The starting design is a 63-residue minibinder whose two helices, joined by a loop, lie against strands, loops and a helical patch of a GFA family protein from an unclassified Caballeronia.

Target sequence: MNAMTSLHEGQCACGAVRLAVFARPLQVNLCHCMTCRRIHGAPFGVYAIFERDAVQITGDTVAWQSSETGHRHHCLTCGSPIYLAFDGVPEIEVPTGIFDETGLFPPTYEIWCKNAEPWHDAQGRPRFARGRQN

Starting binder: SYKELRELEQRIKMASKLVAKLAARVEKTGGDPNWVKAYEDNKELLEQYKARYPEVKAEIKAQ

Co-folded model of the target and the binder:
Amino acid sequence: MNAMTSLHEGQCACGAVRLAVFARPLQVNLCHCMTCRRIHGAPFGVYAIFERDAVQITGDTVAWQSSETGHRHHCLTCGSPIYLAFDGVPEIEVPTGIFDETGLFPPTYEIWCKNAEPWHDAQGRPRFARGRQN
Amino acid sequence: SYKELRELEQRIKMASKLVAKLAARVEKTGGDPNWVKAYEDNKELLEQYKARYPEVKAEIKAQ
């Protein structure tokens, strides 16, 4: 089927999993939670949140249940994090690092800042000690 | 092209649904700035598609 031209594309480190988006993100956040730190091997993760129907993913992923309702999907071959989804939520969260271009999705707020590295500069972004409630 | 016109129809349909959902979220959150930004960003995208649609139709006629 001839699909619509995507707005942006991304892929895992090995190229076996590909992702395309067809809308602008709902939100972009920077997350300091311990799971994000460990999943990315980094001091934080940055996620662009999209309406699920606006995202197409091809290639094989494996899911890991990271919380009661949260499932993190990784490339079956290389282990790259691809997206996070929650049961019953029609949105998915995509680590911005998998997109083919840089500069697409600057975060507009930060969450789980209770775990932020002391050298981290939020650059005036709103900071939440834990999750954002709205 | 005819293919481009069909793609725009699908994009308008998808973007319209999303804009409607975002408008409801803005109202529910009392105008939360991040949801307003999401709404405005995707409304701009929808308006771009709506503006392109008659241009494509005119291009088809000119061929």

The binder's Leu22, Trp35 and Ala38 gather around the target's Leu26, and salt bridges reach the target's Arg24, Glu51, Glu91 and Arg132. Every structure and every verdict on binding here comes from computation, not from laboratory measurement. Each step mutates the best design so far, called the template.

## Step 1: Lys3 and Gln48

What do Lys3Glu in helix 1 and Gln48Leu in helix 2 do together? The pair outperforms the start in silico and becomes the template. Lys3 grazes the target's Asn2, whereas Glu3 has no lasting partner, and position 48 only brushes the target's Arg24 either way. These contacts don't explain the gain, and neither mutation can be credited alone.

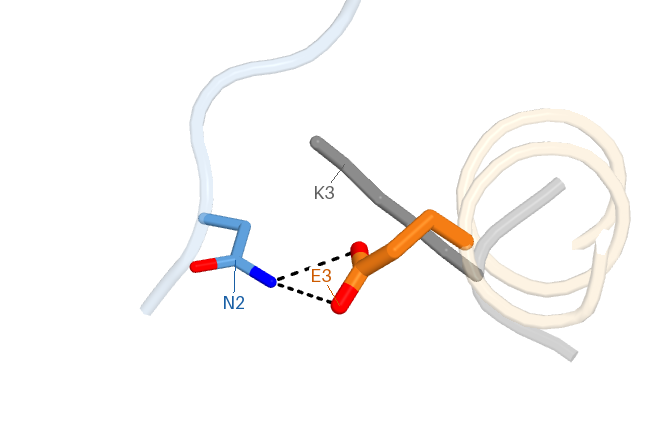
Lys3Glu near the target's Asn2, with the old side chain gray, the new one orange and the target blue. In every panel, a dashed line is a polar contact in that particular model; the text counts only contacts that most of the models share.

## Step 2: Arg25

How does Arg25Met, in helix 1, fare? It ranks far lower and is dropped. Arginine forms a salt bridge with the target's Glu91, and with methionine the binder cannot be placed reliably. Methionine is long and flexible but uncharged, so the missing charge is the likely cause.

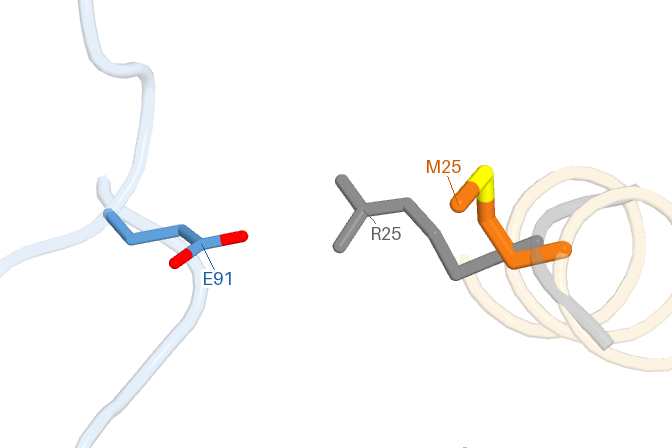
Arg25Met, overlaid on the earlier pose, beside the target's Glu91.

## Step 3: Glu3 and Asn34

What if the reversal Glu3Lys accompanies Asn34Ala in helix 2? The variant comes out behind in the prediction, so the template stays. Asn34 hydrogen-bonds to the target's Thr108 and rests against its Arg132, while alanine only skims the surface. Position 3 makes no stable contact in either form. The lost hydrogen bond may matter, though the two effects cannot be separated.

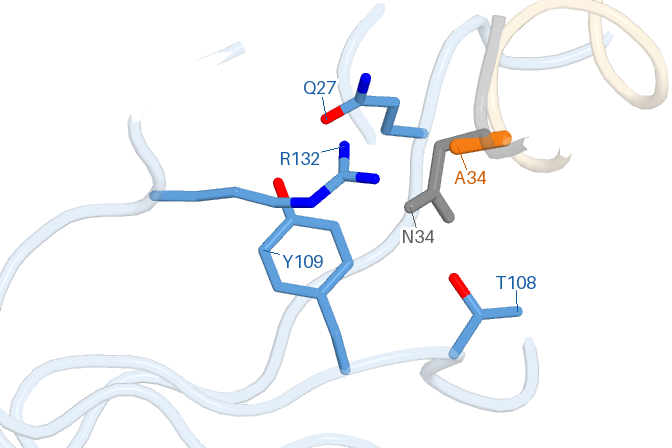
Asn34Ala among the target's Gln27, Thr108, Tyr109 and Arg132.

## Step 4: Ala38

What happens with Ala38Leu in helix 2? It is predicted to be highly damaging and is not kept. Alanine's methyl group sits against the target's Leu26, and the leucine variant has no dependable docking position. The branched side chain probably needs more room than this spot offers.

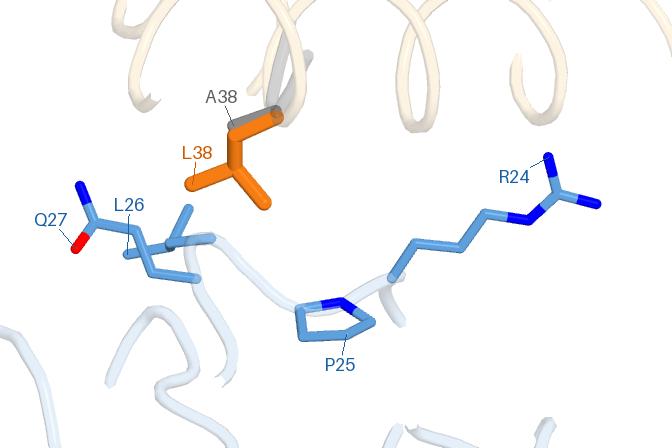
Ala38Leu, overlaid on the earlier pose, with target residues Arg24 through Gln27.

## Step 5: Lys21

Where does Lys21Glu, in helix 1, leave the design? Far behind in the prediction, so the lysine stays. Lys21 pairs with the target's Glu51, and after the charge reversal the modelled complex is uncertain. Two facing carboxylates would be expected to repel where a salt bridge once formed.

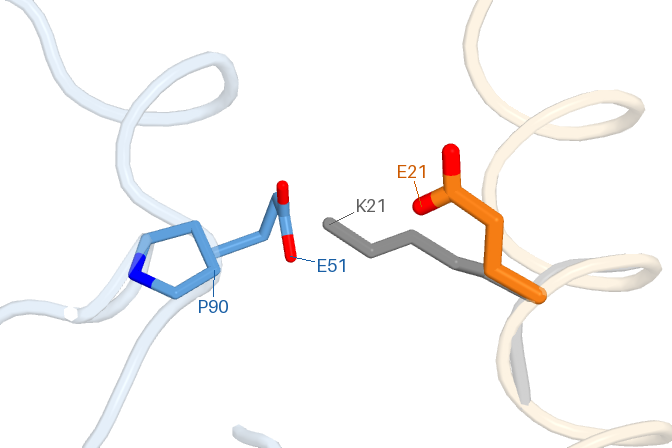
Lys21Glu, superimposed on the earlier pose, near the target's Glu51 and Pro90.

## Step 6: Met14

What is the effect of Met14Tyr in helix 1? It underperforms in silico and is set aside. Methionine nestles against the target's Phe22 and Ala54, while the tyrosine variant's placement is too doubtful to read contacts from. A flexible chain may fit this patch more easily than a rigid ring with a polar tip.

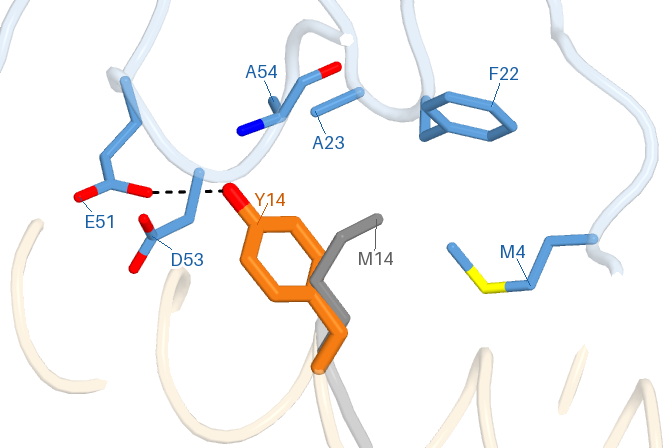
Met14Tyr with target residues including Phe22, Asp53 and Ala54.

## Step 7: Ala38 again

How does Ala38Met compare with the template? It ranks far lower, and alanine remains. The close fit against the target's Leu26 gives way to an unreliable complex. Methionine is unbranched and more pliable than leucine, which suggests that size itself is the obstacle.

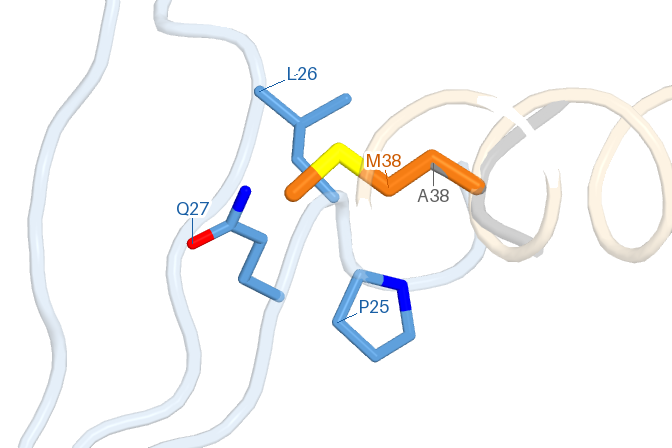
Ala38Met, overlaid on the earlier pose, by the target's Pro25, Leu26 and Gln27.

## Step 8: Arg11

What comes of Arg11Val in helix 1? It is predicted to be beneficial and joins the template. Arginine leans on the target's Thr5, whereas valine meets its Met1 and Phe22, plausibly suitable company for a compact hydrophobic group.

Other contacts shift too. The binder's Glu7 and Leu8 now touch the target's Thr5, and Met14 reaches the target's Asp53. Meanwhile the binder's Asp32 and Asn34 lose their hydrogen bonds to the target's Asn134 and Thr108, a cost that the new packing seems to outweigh.

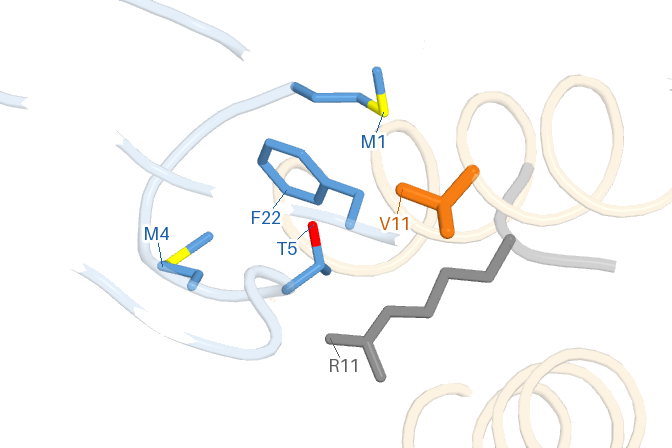
Arg11Val amid the target's Met1, Met4, Thr5 and Phe22.

## Step 9: Lys61

What about Lys61Ala, near the end of helix 2? It ranks higher and is carried forward. Neither residue keeps in touch with the target, so contacts offer no explanation. Alanine's preference for helices might help, but that is conjecture.

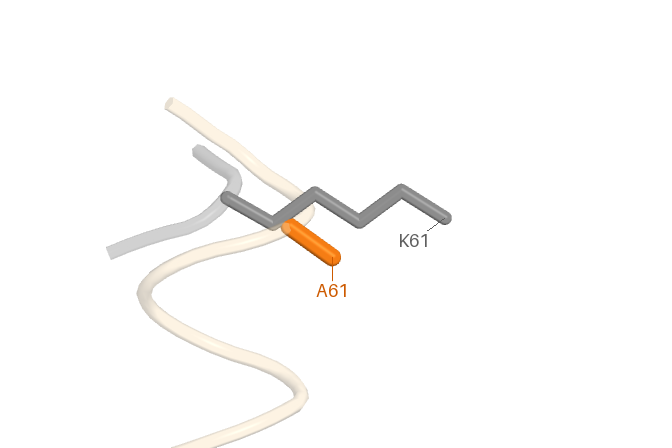
Lys61Ala, with no target residue near enough to draw.

## Step 10: Ala38 and Leu48

How do Ala38Gly and the reversal Leu48Gln fare in helix 2? Together they are predicted to be deleterious, and neither is kept. Glycine only grazes the target's Pro25 and Leu26, while position 48 still just brushes its Arg24. Elsewhere, contacts are traded: the binder's Lys21 gains a salt bridge to the target's Glu91, for example, while Met14 leaves the target's Asp53. Removing alanine's methyl may loosen the fit on Leu26, though the reversal could also contribute.

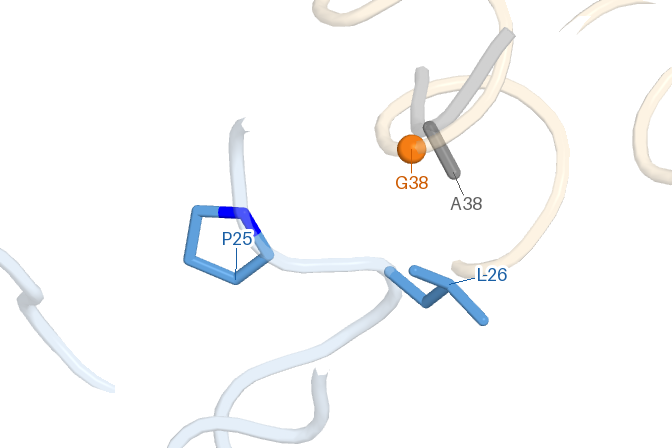
Ala38Gly next to the target's Pro25 and Leu26.

## Step 11: Glu7

What does Glu7Asn do in helix 1? It is predicted to be neutral, and the template is unchanged. Glutamate hydrogen-bonds to the target's Asn2 and lies against its Met4 and Thr5, whereas the shorter asparagine makes only glancing contacts. Glu7's hold on the target's N-terminal stretch apparently adds little.

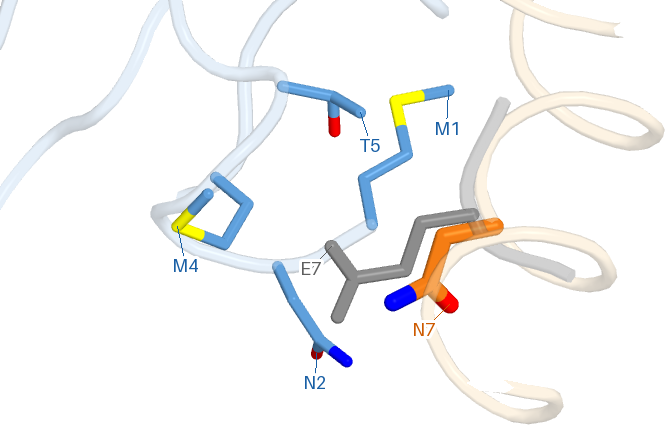
Glu7Asn alongside the target's Met1, Asn2, Met4 and Thr5.

## Step 12: Tyr49

How does the design respond to Tyr49Val in helix 2? It underperforms badly in silico, so tyrosine stays. Tyr49 hydrogen-bonds to the backbone of the target's Thr5 and Phe22, while valine just rests on its Met4. The binder's Glu4 picks up the target's Ala3, but Glu7 and Leu8 let go of the target's Asn2 and Thr5. Tyrosine's reach and hydroxyl probably hold this region together.

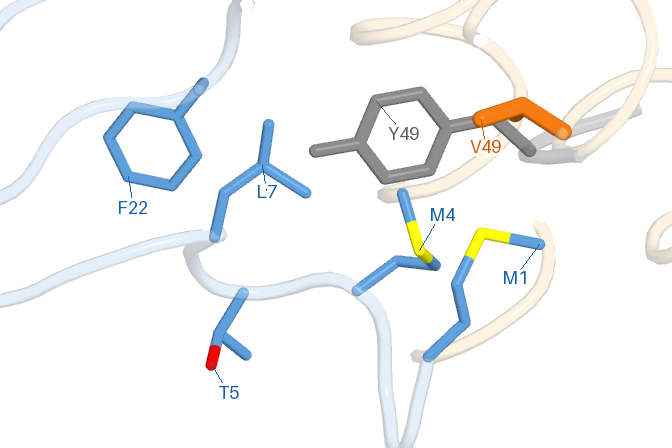
Tyr49Val with target residues including Met4, Thr5 and Phe22.

## Step 13: Glu7 and Ala38

What follows from two aromatic mutations, Glu7Trp and Ala38Phe? The pair comes out far behind in the prediction and is discarded. Glu7's contacts near the target's N-terminus and Ala38's with its Leu26 give way to a complex with no trustworthy arrangement. Crowding at position 38 would fit the earlier steps, but tryptophan's share is unknown.

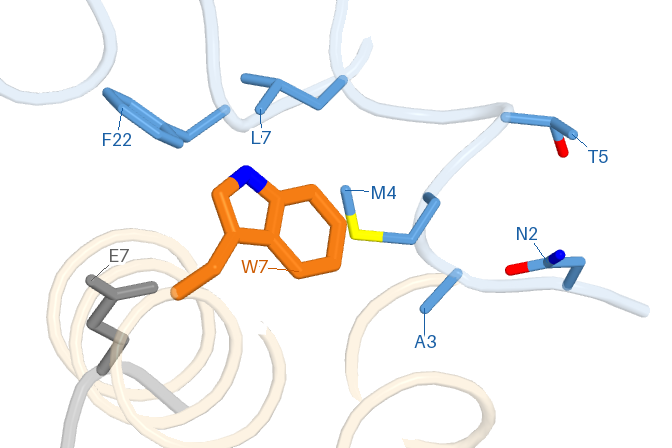
Glu7Trp near target residues including Asn2, Met4 and Thr5.

## Step 14: Asp41

Where does Asp41Gln, in helix 2, rank? Far lower, leaving the template as it is. Asp41 lies against the target's Arg24 and hydrogen-bonds to it through the binder's backbone, while the glutamine variant docks without certainty. Glutamine could offer the same backbone, so the lost negative charge or the added length is the likelier cause.

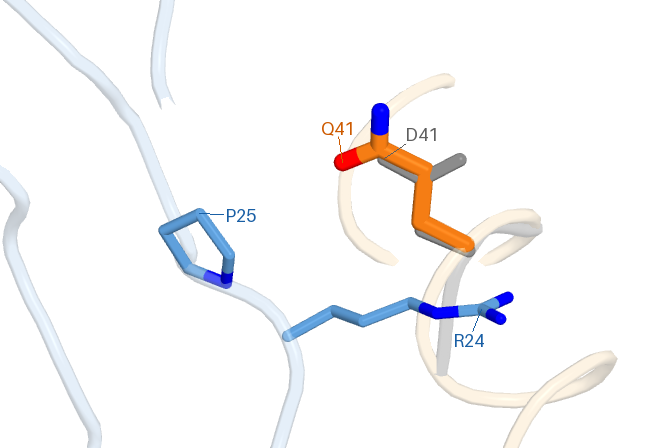
Asp41Gln, superimposed on the earlier pose, with the target's Arg24 and Pro25.

## Step 15: Glu7 and Ala38 again

What if Glu7Ser is combined with Ala38Met? The combination is predicted to be strongly deleterious and is not adopted. The template's contacts with the target's Asn2, Met4, Thr5 and Leu26 cannot be followed in so uncertain a model. Ala38Met alone ranks far lower in step 7, making it the main suspect.

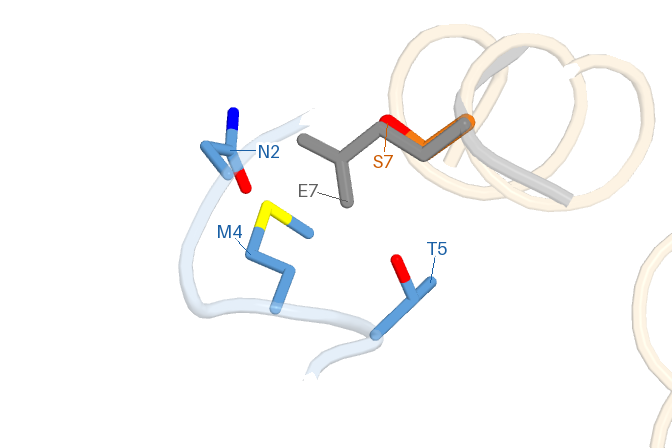
Glu7Ser, overlaid on the earlier pose, by the target's Asn2, Met4 and Thr5.

## Step 16: Leu22 and Asp32

How do Leu22Asn in helix 1 and Asp32Glu in the loop perform? They underperform by a wide margin in silico, and both are dropped. Leucine presses on the target's Leu26, which polar asparagine hardly reaches. Glu32 keeps the salt bridge to the target's Arg132 but lacks the hydrogen bond to its Asn134, which Asp32 shows again in this template. The binder's Tyr49 also loses its bond to the target's Phe22. Lost hydrophobic packing is a plausible cause, although neither mutation is tested alone.

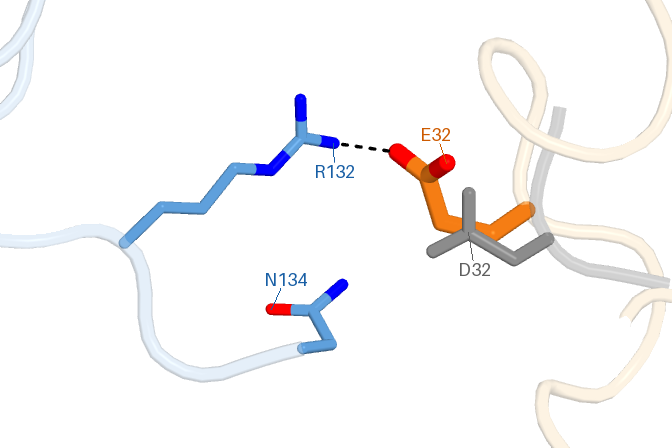
Asp32Glu beside the target's Arg132 and Asn134.

## Step 17: Gln10 and Asn34

What results from Gln10Lys in helix 1 with Asn34Gln in helix 2? The pair comes out ahead in the prediction and becomes the template. By now Asn34 only skims the target, whereas glutamine hydrogen-bonds to its Thr108 and settles against its Tyr109 and Arg132. Lys10 gives up Gln10's hydrogen bond to the backbone of the target's Met1, and the binder's Glu7 loses its bond to the target's Asn2. The extra reach of Gln34 may explain the gain, but the credit belongs to the pair.

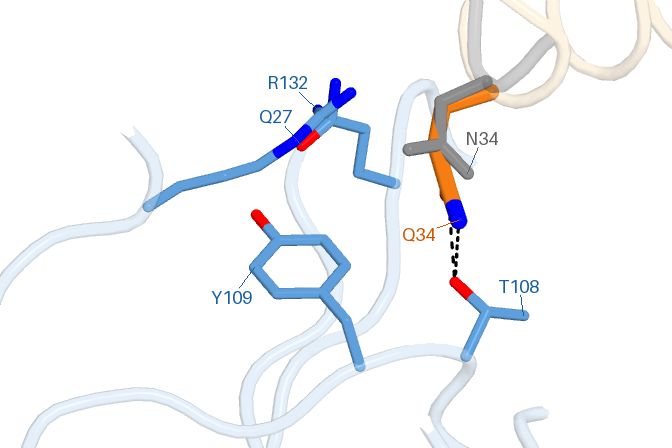
Asn34Gln among the target's Gln27, Thr108, Tyr109 and Arg132.

## What the predictions favor

The best design carries Lys3Glu, Gln10Lys, Arg11Val, Asn34Gln, Gln48Leu and Lys61Ala. It ranks far higher than the start, and its interface is predicted with confidence.

Final binder: SYEELRELEKVIKMASKLVAKLAARVEKTGGDPQWVKAYEDNKELLELYKARYPEVKAEIAAQ

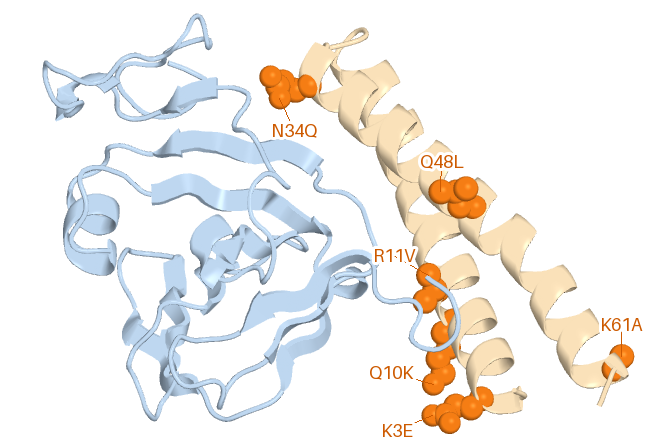
The final complex, with the target pale blue, the binder pale orange and side chains that differ from the start as orange spheres.

The predictions favor a snug hydrophobic center, with the binder's Leu22, Trp35 and Ala38 around the target's Leu26. Position 38 does best as alanine: every variant with a larger residue ranks far lower, and the one with glycine also trails. Flexible Met14 suits the patch at the target's Phe22 and Ala54, while the binder's Leu8, Leu18 and Leu45 extend the packing.

Around that center, the models prefer complementary charge: positive Lys21 and Arg25 for the target's Glu51 and Glu91, acidic Asp32 for its Arg132, and acidic Asp41 and Glu44 by its Arg24. The binder's Asn42 and Tyr49 supply hydrogen bonds to the target's backbone, and Gln34 supplies one to its Thr108.

The changes to avoid, by these predictions, are bulk at binder position 38, tyrosine at 14, a short replacement for Tyr49, loss or reversal of charge at 21, 25 or 41, and possibly a polar residue at 22. The favored variants leave those anchors intact and alter the edge of the interface, as valine at 11 does, or positions beyond it.